# Minibinder interface with a Sphingomonadales DUF2141 protein

## The starting interface

The target was a DUF2141 domain-containing protein from Sphingomonadales, and the binder was a 93-residue helical minibinder.

Target sequence: MIMRLFASLGFAGALAAALSVHAAEPAANELTIEINHLRNGKGMIHACLTRDHDHFPDCAADTDALRLSVRTRDAGALRFRGVPGGTYALSIIHDENGNGKLDTFAKIPREGYGFSGNPPVRFGPPKFEEARFELTPGPNRQQVRVRYLL

Starting design: EEEEDDDDDEDNLELAKKVARRLIRLYMEDADEEARQEMKALLRELKNNPGNLKKLLKALRDLFGDWVEWMQRFIKDFAKAGARQQRAQAEAQ

The predicted pose of the binder on its target:
């Protein structure tokens, strides 16, 4: 009886601990992104969430970046799930024709863009420090205004 | 020598005006003080020197080179990621 109880606790505990180790994602967080000032519902919204201070906003250079794409008409449901806590920056492009190529007019981009923190417009994408935010336990929200050069 | 460029110059002028109006609106509303002042300076140059239109268009394109490079890489990366995801879903059948 005592050995069955100890073995039960030991094996049940070890078995539960083994399952818990596999299921022990660190307190995984959800980030909800509210996208504002879209000029139309065409095409796709592409979002990149990164911790890479040196390469932001270049998503392609960050192999650990979290990527999400939705149809623009579905952009109200834009969420990153299972995100570890930490300091992040978010970049967004509104790809209006969805063809995987930059749409330009006179070689000036027509696609919409946005960044966490909504930094002021300059003559190039912002640096990480202008867009940084903390992902913490509990609800995480970022409101992003989309802007268009043209 | 050839003046087919005259039609291109008129089209380029209308294009430059359209671009300038859009950029004015954006920068006056959303830019910081330094960027706003630089845009105002470019607009004064256009107003005071209309014969320099090609030079002004080049300067505007050069100012937005970093935007173009970033947006092109960003969109291309997502096109690649989408193709990989479609193949993975097909294989998981």
């Amino acid at each position: 009886m005592i050995m069955r109880l100890f073995a039960s606790l030991g094996f049940a505990g070890a078995l539960a601990a083994a399952l818990s180790v596999h299921a022990a994602e660190p307190a995984a967080n959800e980030l909800t992104i509210e996208i504002n000032h879209l000029r139309n519902g065409k095409g796709m919204i592409h979002a990149c969430l990164t911790r890479d201070h040196d390469h932001f906003p270049d998503c392609a250079a960050d192999t650990d970046a979290l990527r999400l794409s939705v149809r623009t008409r579905d952009a109200g449901a834009l969420r990153f799930r299972g995100v570890p806590g930490g300091t992040y920056a978010l970049s967004i492009i509104h790809d209006e024709n969805g063809n995987g190529k930059l749409d330009t007019f006179a070689k000036i981009p027509r696609e919409g863009y946005g960044f966490s923190g909504n930094p002021p417009v300059r003559f190039g994408p912002p640096k990480f420090e202008e867009a940084r935010f903390e992902l913490t336990p509990g609800p995480n929200r970022q409101q992003v205004r989309v802007r268009y050069l043209l | 020598e050839e003046e087919e460029d005259d039609d291109d110059d008129e089209d380029n002028l209308e294009l430059a005006k359209k671009v300038a109006r859009r950029l004015i609106r954006l920068y006056m509303e959303d830019a910081d003080e330094e960027a706003r002042q630089e845009m105002k300076a470019l607009l004064r140059e256009l107003k005071n020197n209309p014969g320099n239109l090609k030079k002004l268009l080049k300067a505007l394109r050069d100012l937005f080179g970093d935007w173009v490079e970033w947006m092109q890489r960003f969109i291309k990366d997502f096109a690649k990621a989408g193709a990989r995801q479609q193949r993975a879903q097909a294989e998981a059948q």

All structures and outcomes here were computed, and none was confirmed by experiment.

Binder helix 3 made most of the contacts. Its W67, W70 and M71 gathered around target Y113, while F74 and F78 lay against the strand bearing target H46 and C48. Helix 1 ran past the target's C-terminus, and all three helices touched the target's V121–F123 loop.

## The flanks of helices 1 and 3

After L60T/I75L, predicted binding moved upward from the start. Binder L60 had lacked a steady contact, whereas T60 hydrogen-bonded to the backbone of target A106 and touched I108. L75 kept isoleucine's contacts with target I93, K101 and L102, trading G100 for D95. The new hydrogen bond may have helped, though the edits were not separated. This became the working design.

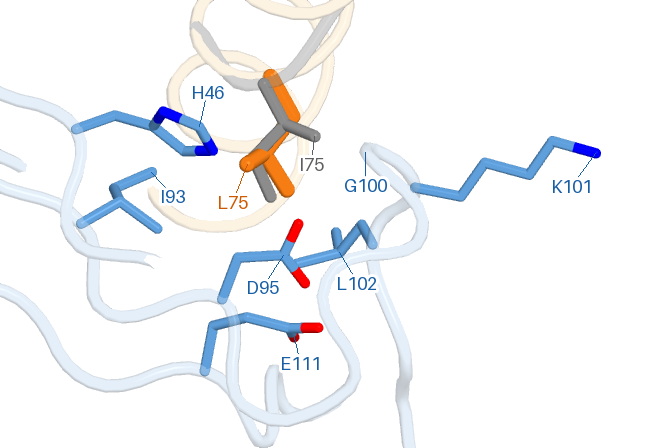
I75L near target I93, D95 and L102, with the old side chain gray, the new one orange and target residues blue. Throughout, dashed lines are the polar contacts of just the one model drawn; the text goes by what most predictions agree on, which may be fewer bonds.

With V19F/Y27M/R61Y, predicted affinity decreased sharply against the working design. Binder M27 still met target V121–F123 but could not replace tyrosine's hydrogen bond to the R122 backbone, a plausible cost. F19 shifted from target F105 toward I108 and L149. Y61 removed a like-charge pairing with target K107, yet the set was rejected.

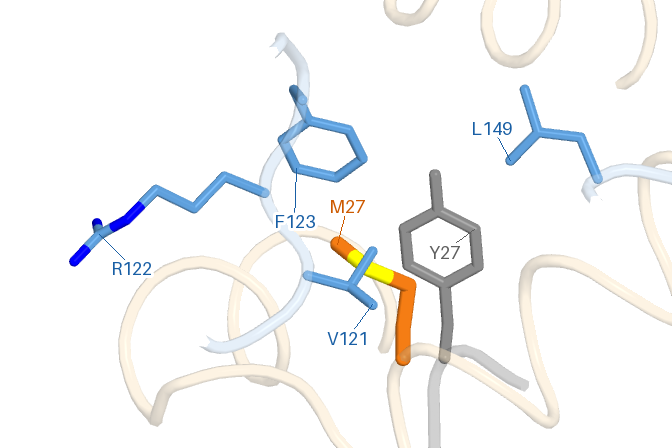
Y27M beside target V121, R122 and F123.

Under A31L/W70K, expected affinity went far down, and the complex could not be modelled reliably. Binder A31 had touched target V121, and W70 had hydrogen-bonded to the target P57 backbone while covering I93, Y113, F115 and P125. A charged lysine probably suited that largely nonpolar patch poorly, but no contacts were available to check this.

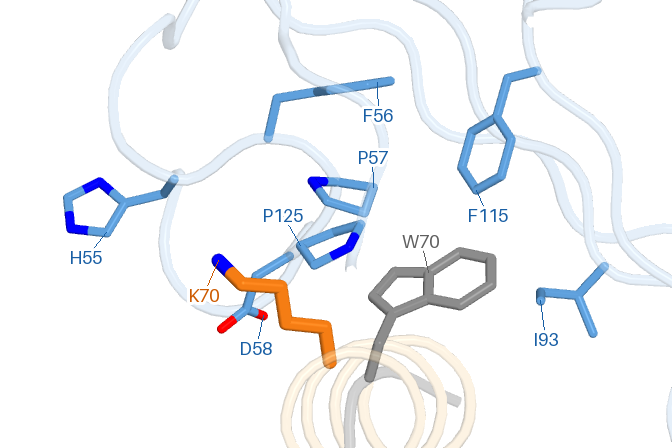
W70K near target P57, I93, F115 and P125.

V19W/E38I was predicted to preserve affinity and was not kept. Binder W19 retained target F105 and L150 and added R110, while I38 touched target F123 as glutamate had. Position 19 evidently had room for a large ring.

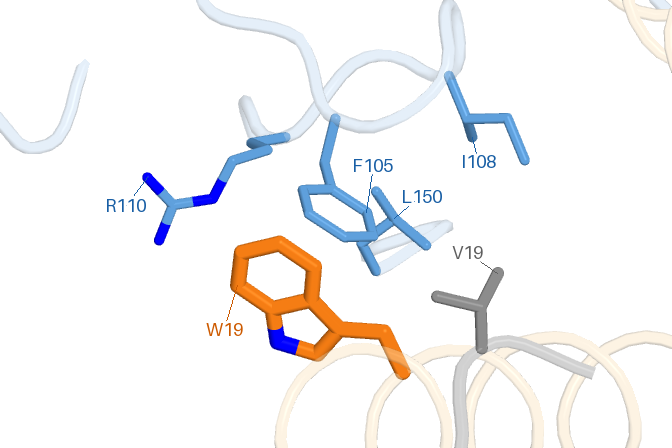
V19W among target F105, R110 and L150.

## The helix 3 face and its helix 1 neighbours

After W67V/L75Y, modelled binding moved steeply downward. Binder W67 had spanned target P109, Y113, F115, F123–P125 and L149, and hydrogen-bonded to the R122 backbone. Valine reached only Y113 and G124. Y75 kept leucine's partners and added target G100, so the lost ring at 67 seemed the likelier cause.

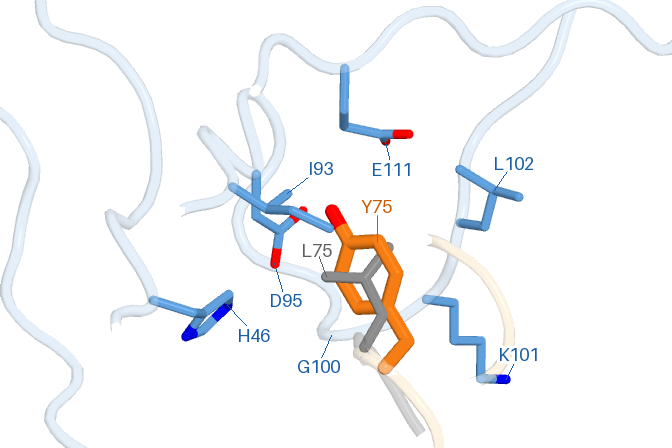
L75Y near target I93, G100 and L102.

With D30G/F78L, computed affinity decreased greatly, and no trustworthy arrangement of the complex emerged. Binder D30 had shared a backbone hydrogen bond with target V121, and F78 had covered target H46–C48 and R67. Glycine might have loosened the end of helix 1, but this design could not distinguish the edits.

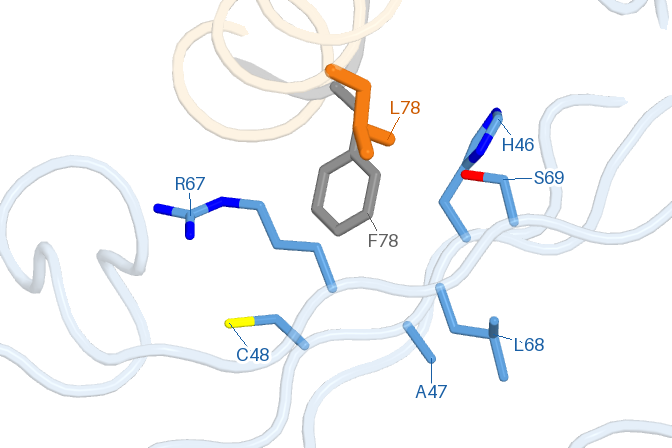
F78L beside target H46, C48 and R67.

Under R22S/L75W, predicted affinity went down. Binder S22 escaped arginine's like-charge pairing with target R39 but lost its hydrogen bond to the L150 backbone. W75 reached further than leucine, adding target H46, G100 and E111, while binder F74 lost target C48. The broader contact at 75 did not rescue the pair.

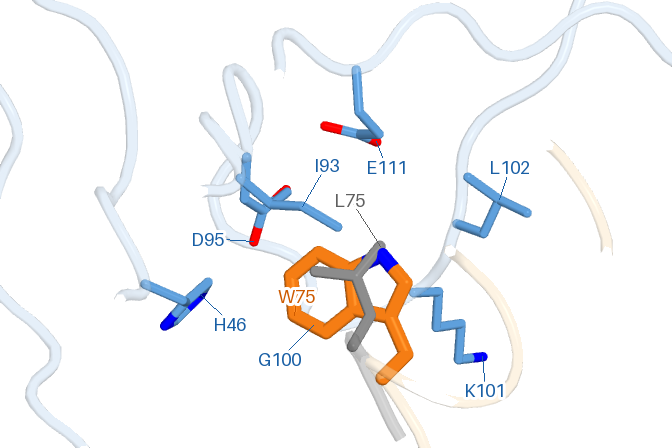
L75W among target H46, I93, L102 and E111.

## The turn between helices 1 and 2

A31F/Q89Y was predicted to reduce affinity. Binder position 89 made no lasting contact either way. F31 added target F123 to alanine's V121 contact, but binder L26 and Y27 came away from V121, and Y27 lost its hydrogen bond to target R122. The ring may have crowded the turn.

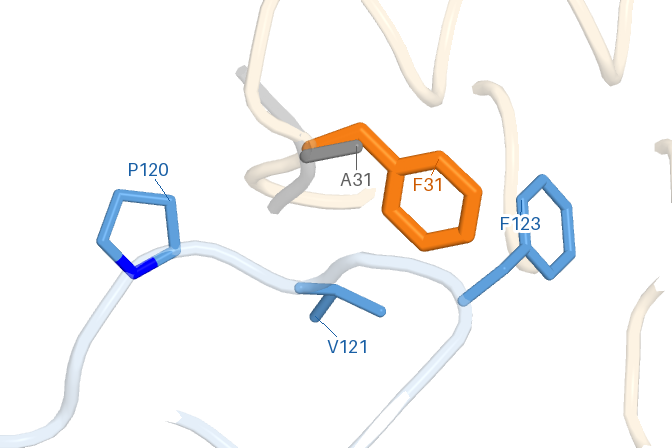
A31F beside target P120, V121 and F123.

After D30Q/A31G/A35S, modelled binding moved upward. Binder Q30 kept the backbone bond to target V121 and gained hydrogen bonds to R145 and R147, which its longer amide side chain could accept. G31 only grazed the target. S35 kept alanine's contact with target F123 and hydrogen-bonded to the V121 backbone. These polar links probably helped, and all three edits entered the working design together.

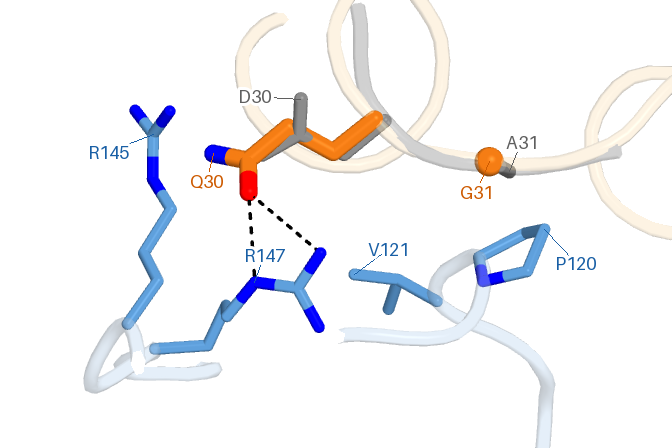
D30Q and A31G near target V121, R145 and R147.

## Helix 3 between the target's loops

With W67F/F78L, predicted affinity held, and the working design stayed unchanged. Binder F67 lost the hydrogen bond to target R122 and some reach, but still covered Y113, F123–P125 and L149. L78 kept only target H46 and R67. Both looked tolerable here, which pointed toward D30G in the earlier F78L pair, although the background had since changed.

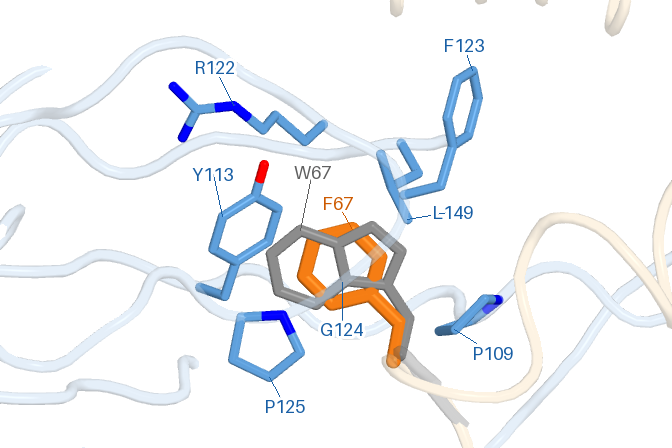
W67F among target Y113, F123, P125 and L149.

Under L57P/L63A/F64S, expected affinity went down markedly. Binder P57 lost leucine's contact with target A106, A63 scarcely reached target F123, and S64 gave up F123 and L149, keeping only I108. Binder T60 also lost its hydrogen bond. Reduced hydrophobic cover and a proline within the helix could both have contributed.

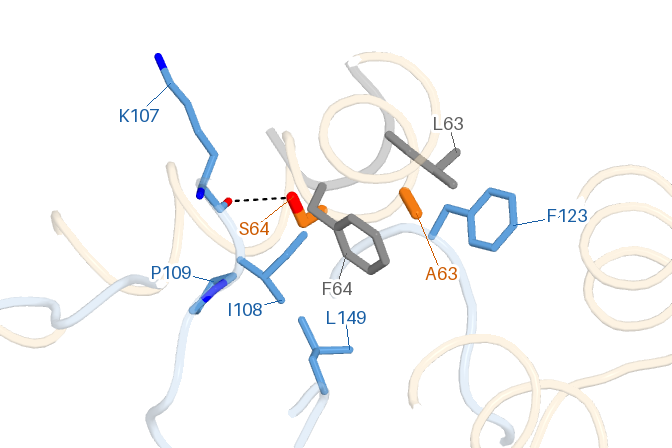
F64S and L63A near target I108, F123 and L149.

S35M/W67I was predicted to reduce affinity greatly. Binder M35 touched target R122 and F123 but lacked serine's bond to V121, and Q30 lost target R145. I67 reached only target Y113, G124 and P125. Like valine, it seemed a poor substitute for a flat ring, though it too came with another edit.

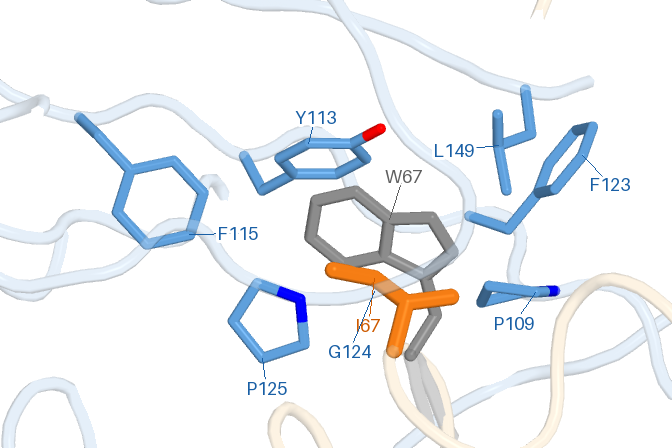
W67I among target Y113, G124 and P125.

After L57V/V68T, computed binding moved neither up nor down. Binder V57 left target A106 and only brushed K107. T68, similar in shape to valine, kept target L102 and P109. Neither edit was carried forward.

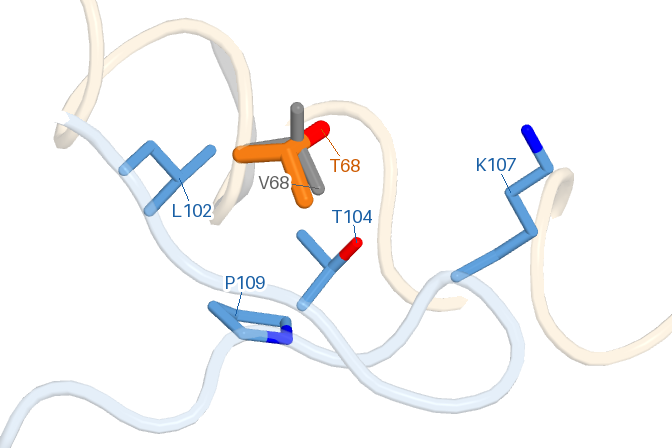
V68T beside target L102 and P109.

With D9L/L57V, predicted affinity held, and the pair was set aside. Binder position 9 stayed clear of the target, V57 again left target A106, and T60 lost its bond to that residue. The contact at 57 therefore looked dispensable, and the T60 bond less than essential.

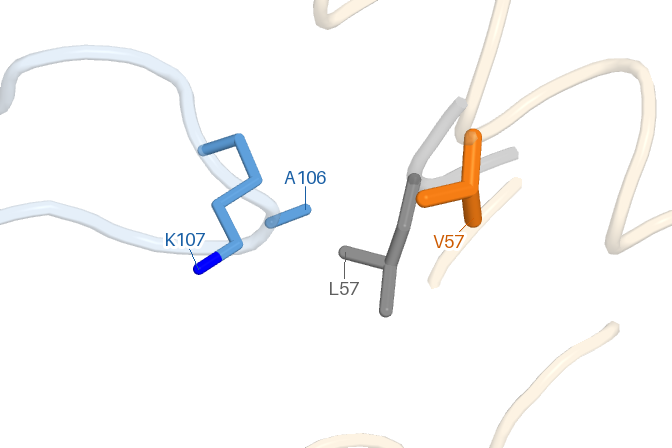
L57V near target A106 and K107.

## The target's strands and adjoining loops

Under W70A/M71T/F78E, modelled affinity went far down. Binder A70 gave up tryptophan's broad patch and hydrogen bond. T71 hydrogen-bonded to target Y113 but lost I93 and P109. E78 lost target A47 and C48 while forming a salt bridge with R67 and a hydrogen bond to S69. These polar gains apparently could not replace the hydrophobic contact.

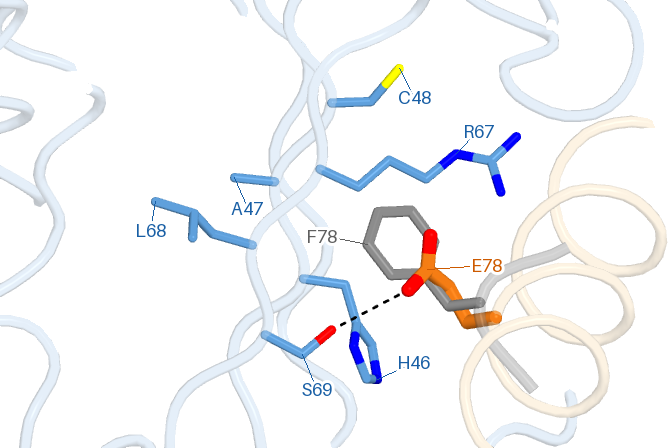
F78E near target H46, R67 and S69.

R22A/L26Y/F74S was predicted to reduce affinity sharply. Binder A22 lost target L150, and Y26 traded target L149 for a hydrogen bond to Y113. F74 had rested against target H46, C48 and S91–I93, a site serine hardly reached. Vacating it was probably costly, though the other edits may have contributed.

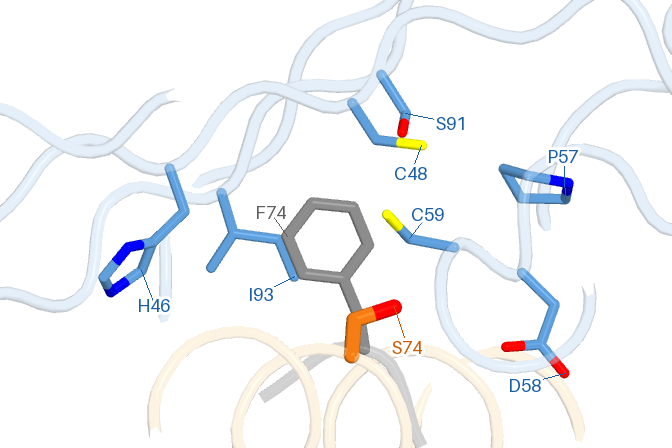
F74S near target H46, C48, S91 and I93.

After G31Y/T60Y/F78M, predicted binding moved far downward. Binder Y31 hydrogen-bonded to the target V121 backbone, but L26 lost V121 and R22 lost its bond to target L150. Y60 kept target I108 without the A106 bond, while M78 retained most of phenylalanine's partners. Bulk at 31 was again a suspect.

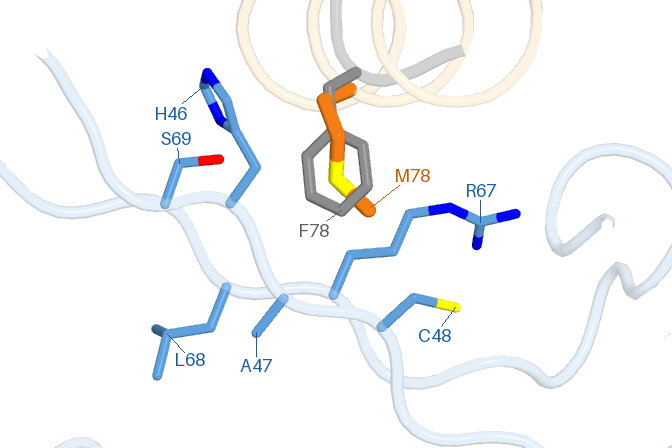
F78M beside target H46, C48 and R67.

## The complete interface

The best design carried D30Q/A31G/A35S/L60T/I75L. It was predicted to bind better than the start, with a confidently modelled interface.

Final design: EEEEDDDDDEDNLELAKKVARRLIRLYMEQGDEESRQEMKALLRELKNNPGNLKKLLKATRDLFGDWVEWMQRFLKDFAKAGARQQRAQAEAQ

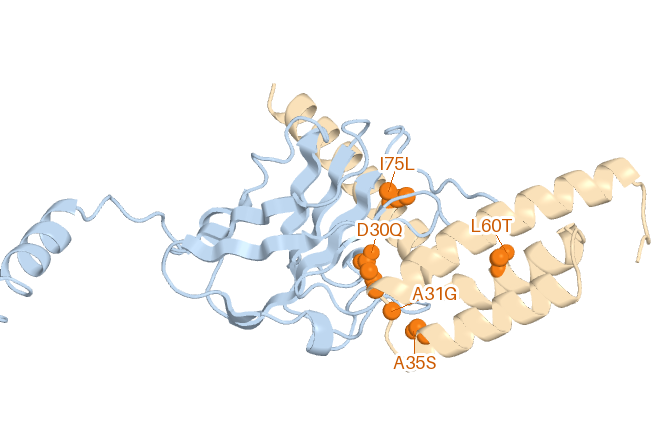
The final complex, with the target pale blue, the binder pale orange and side chains that differ from the start as orange spheres.

## What the target wants

Every design combined edits, so preferences at single positions remained inferences.

The predictions favored a hydrophobic face on binder helix 3: W or F at 67 against target Y113 and F123–P125, W70 over target I93 and F115, and F74 against the target's strands, supported by L63, F64 and M71. Leucine suited 75, and F or L served at 78.

Around that core, they favored side chains that hydrogen-bond to the target backbone (binder R22, Y27, S35 and T60), Q30 reaching target R145 and R147, and a very small residue at 31. Binder positions 19, 38, 57 and 68 tolerated some change.

The predictions disfavored designs with bulk at 31, glycine at 30, proline at 57, large aromatics at 75, valine or isoleucine at 67, or small or polar replacements in the hydrophobic core.